Scientist: A lone glutamate sits in a loop beside a largely uncharged patch on our target, a chordate peptidase C1A papain C-terminal domain-containing protein. The binder is a nanobody, and each chain is numbered sequentially, without an antibody numbering scheme.

The target sequence is: MEQAFAYIKDNGGIDTEECYPYRAEVLQRAVGTIGPISVSIDASLASFRHYSHGVYDDPKCSPIKENHGVLAVGYGSSNGSDYWLVKNSWGTEWGMEGYIMMSRNKHNHCGIATAAVYPVV

The starting nanobody is: QVQLQESGGGLEQAGDSLRLSCAASGLTSSIFARGWFRQAPGKEREFVAYIDPDGSNTYYTNSVKGRFTISRDNAKNTVYLQMNSLKPEDTAVYYCARRVYSRPSTSPEEYDYWGQGTQVTVSS

Backbone model:
């Protein structure tokens, strides 16, 4: 059953600086050509739980802890800050209609590019 | 709740210019893409133009390339369609629509919120 498969890899031991830019680029291309992509992030911080607007960038957010599954649906830039547009599962009253802009191109902030899951077919 | 409101439609002569506006409510207007669609009498709603949330990528249906320009002003939560060199074939109700996904689409069913529309009529 390989007509549609998801990329799910634990890359904690093999990643280099060169590997992360490649993963971020692959995720951006997938989001822009396939559509919504399942990702895992570190959502453990109080700053994430209380997010309301803007580009989320908390230096304590782990690039390797993955404790919450969400959907990467878009990307862009706001005032020079690159972001992923992410749909959370905590209702429409959280964040911006249930969405969050998460920092993009900043050392895999919150681990968003590590274990993307998307259909290939 | 998201609300989109088109304005700027009217009666024009062929060769004239017209600028449509689509104002959006809410904090979230700047993080979503927008499209313009149009529907002539007796026809299905058709794609006209698309713009990314930050305005960096735009797409047009072939019949309007070089004549129409989509742009946005995120400080005003507004998307524009500048329509130059109007033709009678451009006569339609023009709709503004919102798209969440960064993957562009010309299919109306992939847009989640729609305005009420504004009439553009172009006479010979």
């Amino acid at each position: 059953m390989e007509q549609a498969f998801a990329y799910i890899k634990d890359n904690g031991g093999i990643d280099t600086e060169e590997c992360y830019p490649y993963r971020a680029e692959v995720l951006q291309r997938a989001v822009g050509t396939i559509g919504p992509i399942s990702v895992s992030i570190d959502a453990s911080l109080a700053s994430f739980r209380h997010y309301s607007h803007g580009v989320y960038d908390d230096p304590k957010c782990s690039p390797i802890k993955e404790n919450h599954g969400v959907l990467a649906v878009g990307y862009g830039s706001s005032n020079g800050s690159d972001y992923w547009l992410v749909k959370n599962s905590w209702g429409t009253e959280w964040g911006m209609e249930g969405y969050i802009m998460m920092s993009r191109n900043k050392h895999n902030h919150c681990g968003i590019a590590t274990a993307a899951v998307y259909p290939v077919v | 709740q998201v609300q989109l409101q088109e304005s700027g439609g009217g009666l024009e002569q062929a060769g004239d210019s017209l600028r449509l506006s689509c104002a959006a409510s809410g904090l979230t207007s700047s993080i979503f893409a927008r499209g313009w669609f149009r529907q002539a009498p007796g026809k299905e709603r058709e794609f006209v133009a698309y713009i990314d949330p930050d305005g960096s990528n735009t797409y047009y249906t072939n019949s309007v390339k070089g004549r129409f320009t989509i742009s946005r002003d995120n400080a005003k939560n507004t998307v524009y369609l500048q329509m130059n060199s109007l033709k009678p074939e451009d006569t339609a109700v023009y709709y503004c629509a919102r798209r969440v996904y960064s993957r562009p689409s010309t299919s109306p069913e992939e847009y989640d919120y729609w305005g009420q529309g504004t009439q553009v009529t172009v006479s010979s």

How do the two meet?

Colleague: That glutamate, target E97, forms a salt bridge with binder R98 in CDR3. The same binder loop runs along the target strand from V73 to Y75 and reaches the end of a helix, while CDR1 covers target L85, M96, Y99 and M101. All the structures and changes in binding here are computed, and none is confirmed by measurement. Each round mutates the best design so far, the template.

Scientist: The first round pairs S30V in CDR1 with D54T in CDR2. Binder S30 grazes target Y83, and D54 grazes target G76 and S77. Is predicted binding enhanced?

Colleague: No, it is diminished, so the template stays. T54 rests against target G76, while V30 has no lasting contact. Either mutation could be responsible.

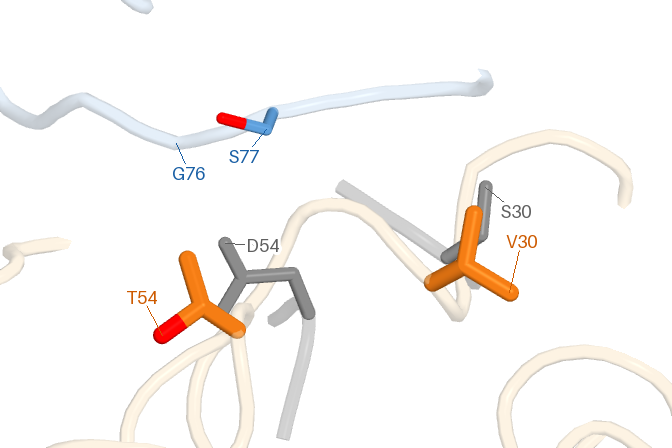
Binder D54T and S30V with target G76 and S77, showing old side chains in gray, new ones in orange and target residues in blue. Throughout, dashed lines are the polar contacts of just the one model drawn; the text counts only contacts that most of the models share.

Scientist: In CDR3, binder Y101 lies against target P36 and V73. Binder R103 covers target G32 through G35 and hydrogen-bonds to the I34 backbone. In the model, do Y101F and R103I tighten or loosen the complex?

Colleague: They loosen it greatly, leaving no reliable pose. Losing arginine's reach and hydrogen bond is a plausible cause, but the tyrosine hydroxyl disappears at the same time.

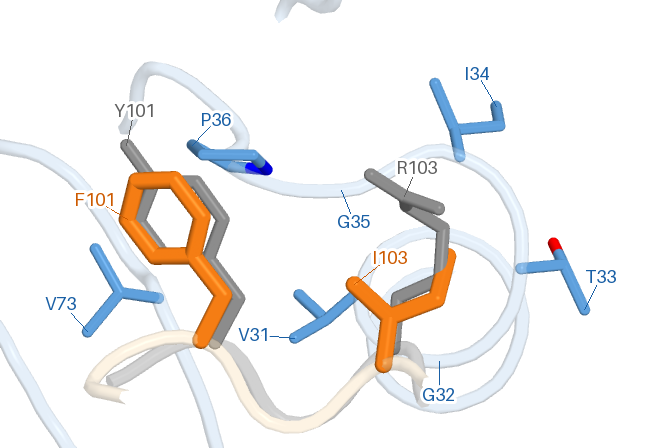
Binder R103I and Y101F with target V31 through P36 and V73.

Scientist: Binder S102 makes a backbone-to-backbone hydrogen bond with target V73, touches G74 and Y75, and bonds to the Y75 backbone. Is S102G, with S30G near target Y83, good or bad news for binding?

Colleague: Very bad news, in the prediction. The binder cannot be placed with confidence. Glycine may leave CDR3 too flexible to pair with the strand, though S30G could contribute.

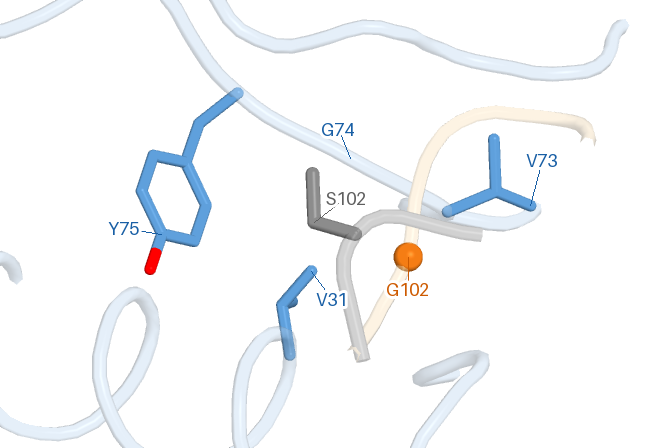
Binder S102G, laid onto the earlier design's pose, with target V31, V73, G74 and Y75.

Scientist: Binder S105, in CDR3, has no regular contact with the target. How does S105P fare against the template?

Colleague: It is predicted to fare far worse, with no trustworthy pose. Proline restricts the backbone and removes an amide hydrogen, so it may distort the loop.

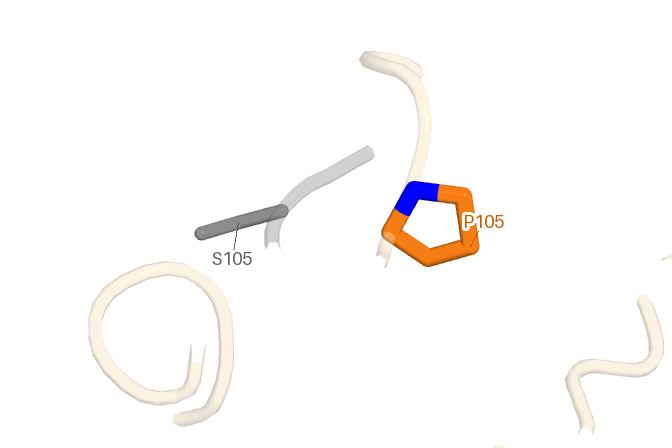
Binder S105P, with no target residue close enough to draw.

Scientist: What would you expect S102W to do to binding, replacing the serine that lies along target V73 to Y75?

Colleague: Probably weaken it severely. No convincing pose emerges. The binder's backbone runs so close to the strand here that an indole ring likely has no room.

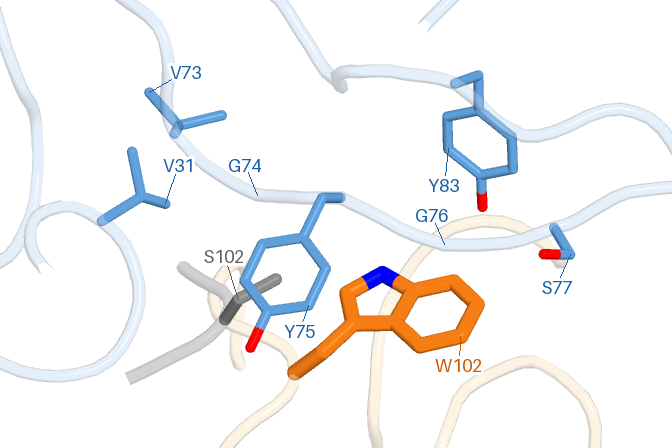
Binder S102W with target V31, V73 through S77, and Y83.

Scientist: Binder P53, in CDR2, only brushes target Y83. Does P53S enhance predicted binding?

Colleague: Yes, it does, and this variant becomes the template. S53 lightly touches target Y75, G76 and Y83. Such faint contacts explain little, but a small, less constrained residue may let CDR2 settle beside the strand.

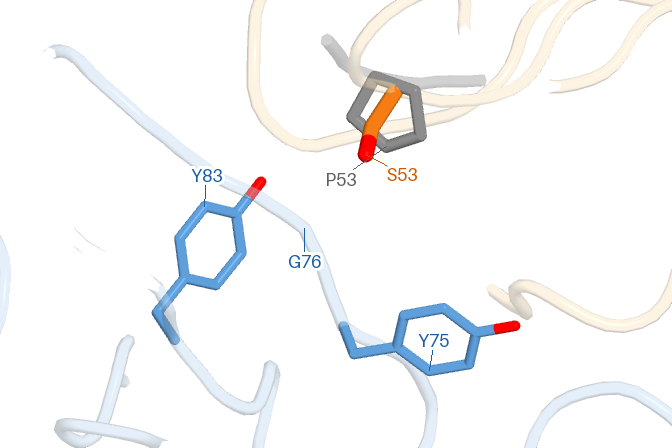
Binder P53S with target Y75, G76 and Y83.

Scientist: Binder A33, in CDR1, has no stable target contact, while S102 holds the target strand. Do A33N and S102T tighten or loosen the modelled complex?

Colleague: They tighten it, and both enter the template. T102 keeps serine's contacts with target V73, G74 and Y75. Threonine retains the hydroxyl, and its branching may favor an extended backbone. N33 still has no steady partner on the target, but an indirect contribution cannot be excluded.

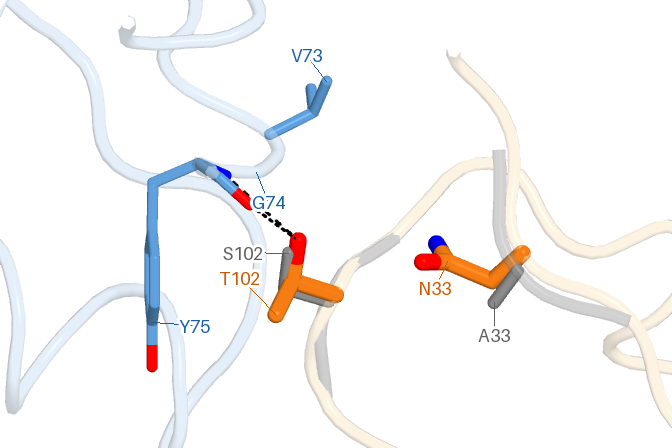
Binder S102T and A33N with target V73, G74 and Y75.

Scientist: On this template, binder S105 again lacks a lasting target contact. Is S105P good or bad news here?

Colleague: It is very bad news for predicted binding. P105 gains no steady contact either, which again suggests an effect on the shape of CDR3.

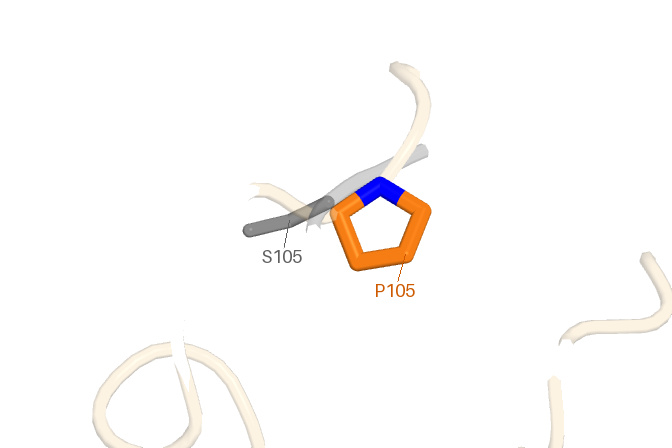
Binder S105P, with no target residue near enough to show.

Scientist: In CDR1, binder L27 brushes target M96, I31 sits against target L85, M96 and M101, and F32 against target L85 and Y99. How does a variant with L27F, I31K and F32D fare?

Colleague: Far worse, by the prediction. K31 touches target L85 and Y99, bonds to the M96 backbone and forms a salt bridge with E97, and binder S30 gains some packing. But binder R98 loses its own bridge, and F27 and D32 hold nothing steadily. Charges probably suit this greasy patch poorly.

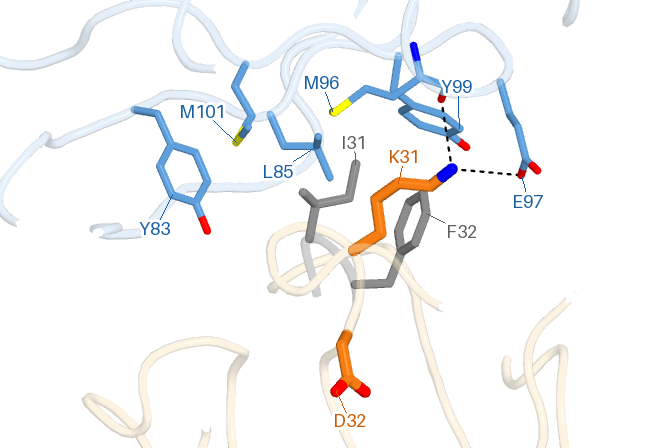
Binder I31K and F32D with target Y83, L85, M96, E97, Y99 and M101.

Scientist: Binder T28, in CDR1, touches target M96 and E97 and hydrogen-bonds to the latter. What would you expect from T28M together with S105P, at that noncontacting CDR3 position?

Colleague: Probably much weaker binding. M28 keeps only target M96. Binder I31 slips off target L85 and M96, and binder F32 off target Y99. The proline is the likelier culprit, given its result alone.

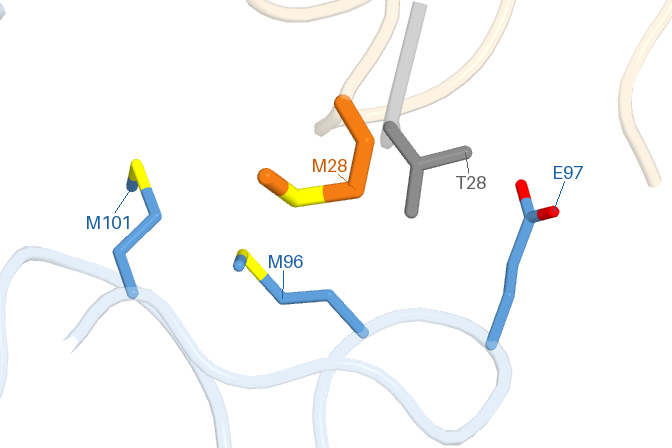
Binder T28M with target M96, E97 and M101.

Scientist: Binder R99, in CDR3, makes no persistent target contact. Is computed binding enhanced by R99T?

Colleague: No, diminished. T99 makes none either, yet binder I31 loses target L85, and binder D54 loses a hydrogen bond it makes in this template to the target S77 backbone. The effect seems indirect, perhaps through how the loops support each other.

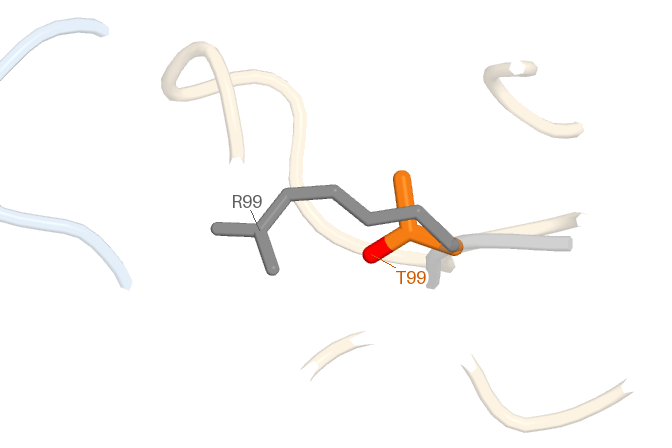
Binder R99T, with no target residue within drawing range.

Scientist: In the current template, binder S53 hydrogen-bonds to target Y83. In the model, does S53W tighten or loosen the complex?

Colleague: It loosens it greatly. W53 bonds to the target Y75 backbone and lies on G76 and S77, but binder D54 loses its bond to target S77, and CDR1 loses contacts with target L85 and Y99. The bulky ring may pry the neighboring loops away.

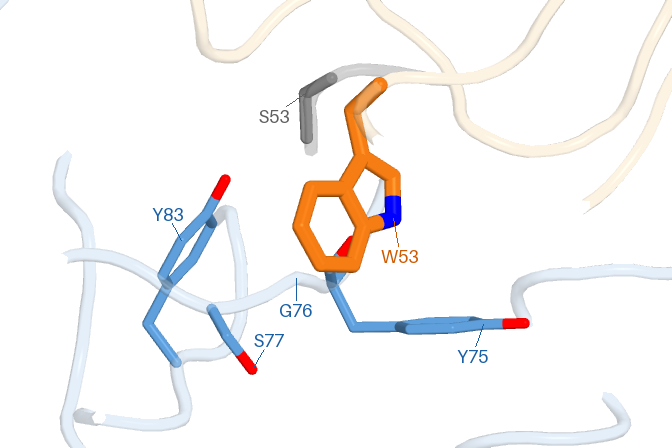
Binder S53W with target Y75, G76, S77 and Y83.

Scientist: Take binder T28 again, lying against target M96 and bonded to E97. Is T28H good or bad news?

Colleague: Neither, as predicted binding is about the same, and the template stays. H28 touches only target M96, so the hydrogen bond from this position to E97 appears dispensable.

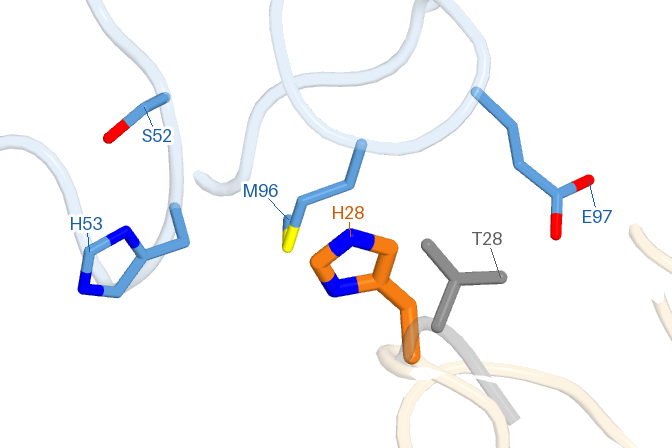
Binder T28H with target S52, H53, M96 and E97.

Scientist: This round combines T28M, F32L and R99T. Binder T28 contacts target M96 and E97, F32 contacts target L85 and Y99, and R99 has no steady partner. How does the variant compare with the template?

Colleague: It is predicted to fare better, and all three carry forward. M28 spans target M96, E97 and Y99, L32 just grazes target L85, and T99 remains uninvolved. Binder L27 gains target H53, binder V100 gains target L85, and binder S53 trades its bond to target Y83 for one to the Y75 backbone. Binder I31 gives up target L85 and M96. R99T alone is unfavorable, so the benefit may lie in a joint repacking, and no single mutation can take the credit.

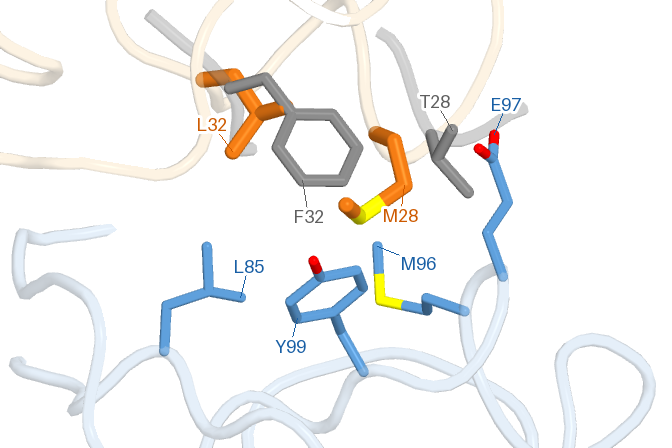
Binder T28M and F32L with target L85, M96, E97 and Y99.

Scientist: Binder R103 now lies over target T33, I34 and G35, bonding to the I34 backbone. What would you expect R103N to do to binding?

Colleague: Probably weaken it sharply. N103 merely skims target G32. Binder T102 loses its backbone bond to target V73 and its contact with G74, and binder S53 loses its bond to target Y75. Asparagine seems too short to hold the helix end, a grip that may also steady the strand pairing.

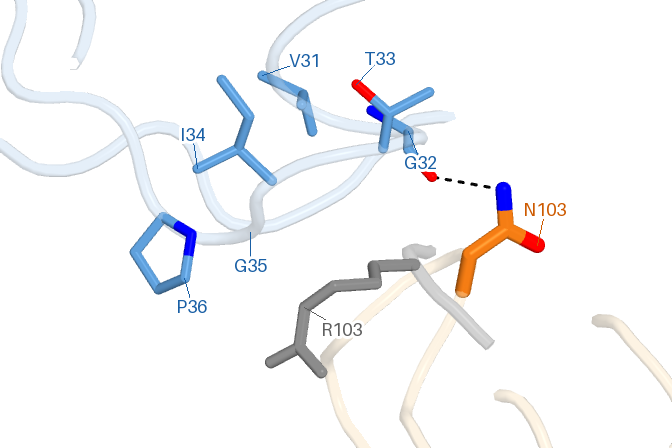
Binder R103N with target V31 through P36.

Scientist: Binder Y101 rests on target P36 and V73, T102 on the target strand, and R103 on the helix end. Do Y101L, T102M and R103S enhance predicted binding?

Colleague: No, it is greatly diminished. L101 has no stable contact, and S103 scarcely reaches target G32. M102 touches target G32, G74 and Y75 without threonine's hydrogen bonds, and binder S53 loses its bond too. Several anchors go at once, so the blame cannot be divided.

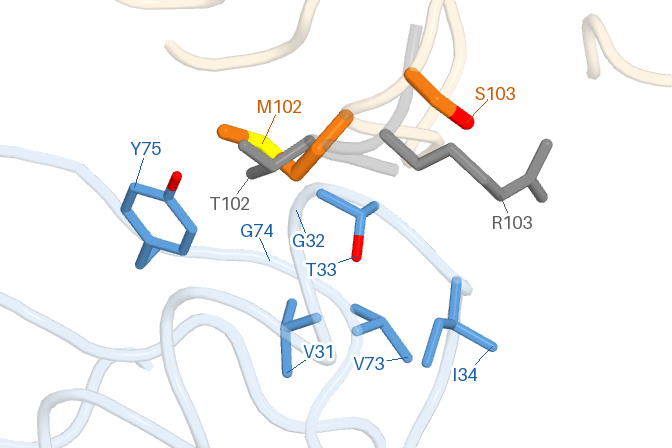
Binder T102M and R103S with target V31 through I34 and V73 through Y75.

Scientist: Binder L27 leans on target H53, and T102 bonds to target V73 and Y75. Do L27R and T102I tighten or loosen the modelled complex?

Colleague: They loosen it greatly, and the binder shifts. R27 touches target M96 and hydrogen-bonds with S52 and E97. I102 meets target G32, G74 and Y75, but the strand hydrogen bonds vanish, including binder S53's. Binder Y101 moves from target V73 to G35. Isoleucine is branched like threonine but lacks the hydroxyl, which suggests that group matters, although L27R clouds the comparison.

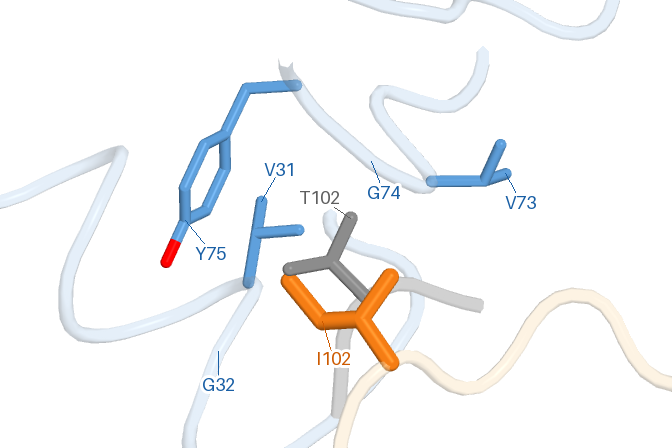
Binder T102I with target V31, G32, V73, G74 and Y75.

Scientist: Binder R98 forms the salt bridge with target E97. Is R98Y good or bad news for binding?

Colleague: Bad news, the prediction says. Y98 has no lasting contact. Binder Q1 and Y113 pick up hydrogen bonds to target E97, while binder S53 loses its bond to target Y75. The new bonds apparently do not make up for the charge pair.

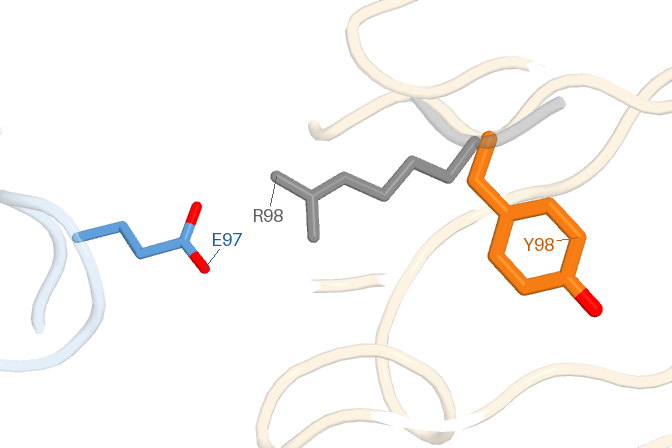
Binder R98Y with target E97.

Scientist: Which design comes out best overall?

Colleague: The one carrying T28M, F32L, A33N, P53S, R99T and S102T. It is predicted to bind far better than the start, with a confidently modelled interface.

Its sequence is: QVQLQESGGGLEQAGDSLRLSCAASGLMSSILNRGWFRQAPGKEREFVAYIDSDGSNTYYTNSVKGRFTISRDNAKNTVYLQMNSLKPEDTAVYYCARTVYTRPSTSPEEYDYWGQGTQVTVSS

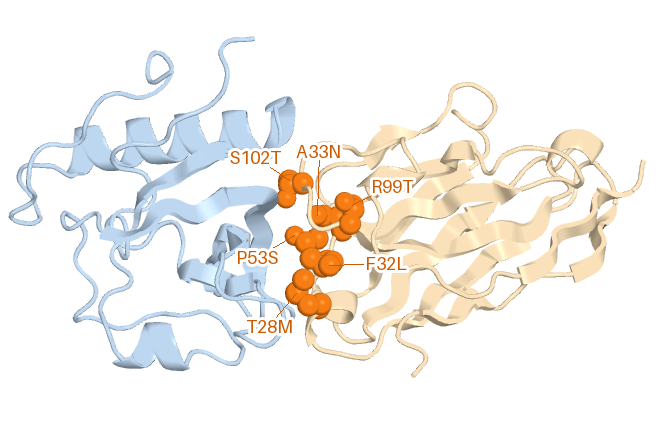
The whole final complex, with the target pale blue, the binder pale orange and side chains that differ from the start as orange spheres.

Scientist: What does this target want from a binder?

Colleague: The predictions favor a CDR3 that pairs with the target strand at V73 to Y75 through a small, hydroxyl-bearing residue at binder position 102, either serine or threonine. They favor a long arginine at 103 to reach the target I34 backbone, and another at 98 to pair with target E97. Between them, binder V100 and Y101 supply nonpolar and aromatic surface around target V73, though neither is tested alone.

Around that core, the models prefer a small polar residue at binder position 53, and hydrophobic CDR1 side chains: L27 against target H53, M28 against target M96 and Y99, and I31 against target Y83 and M101. They disfavor tryptophan at binder 53 or 102, a shortened side chain at 103, and proline at 105, even though that position makes no steady contact. Variants that add charges to CDR1 or remove the hydroxyl at 102 also fare poorly, although most of those carry several mutations at once.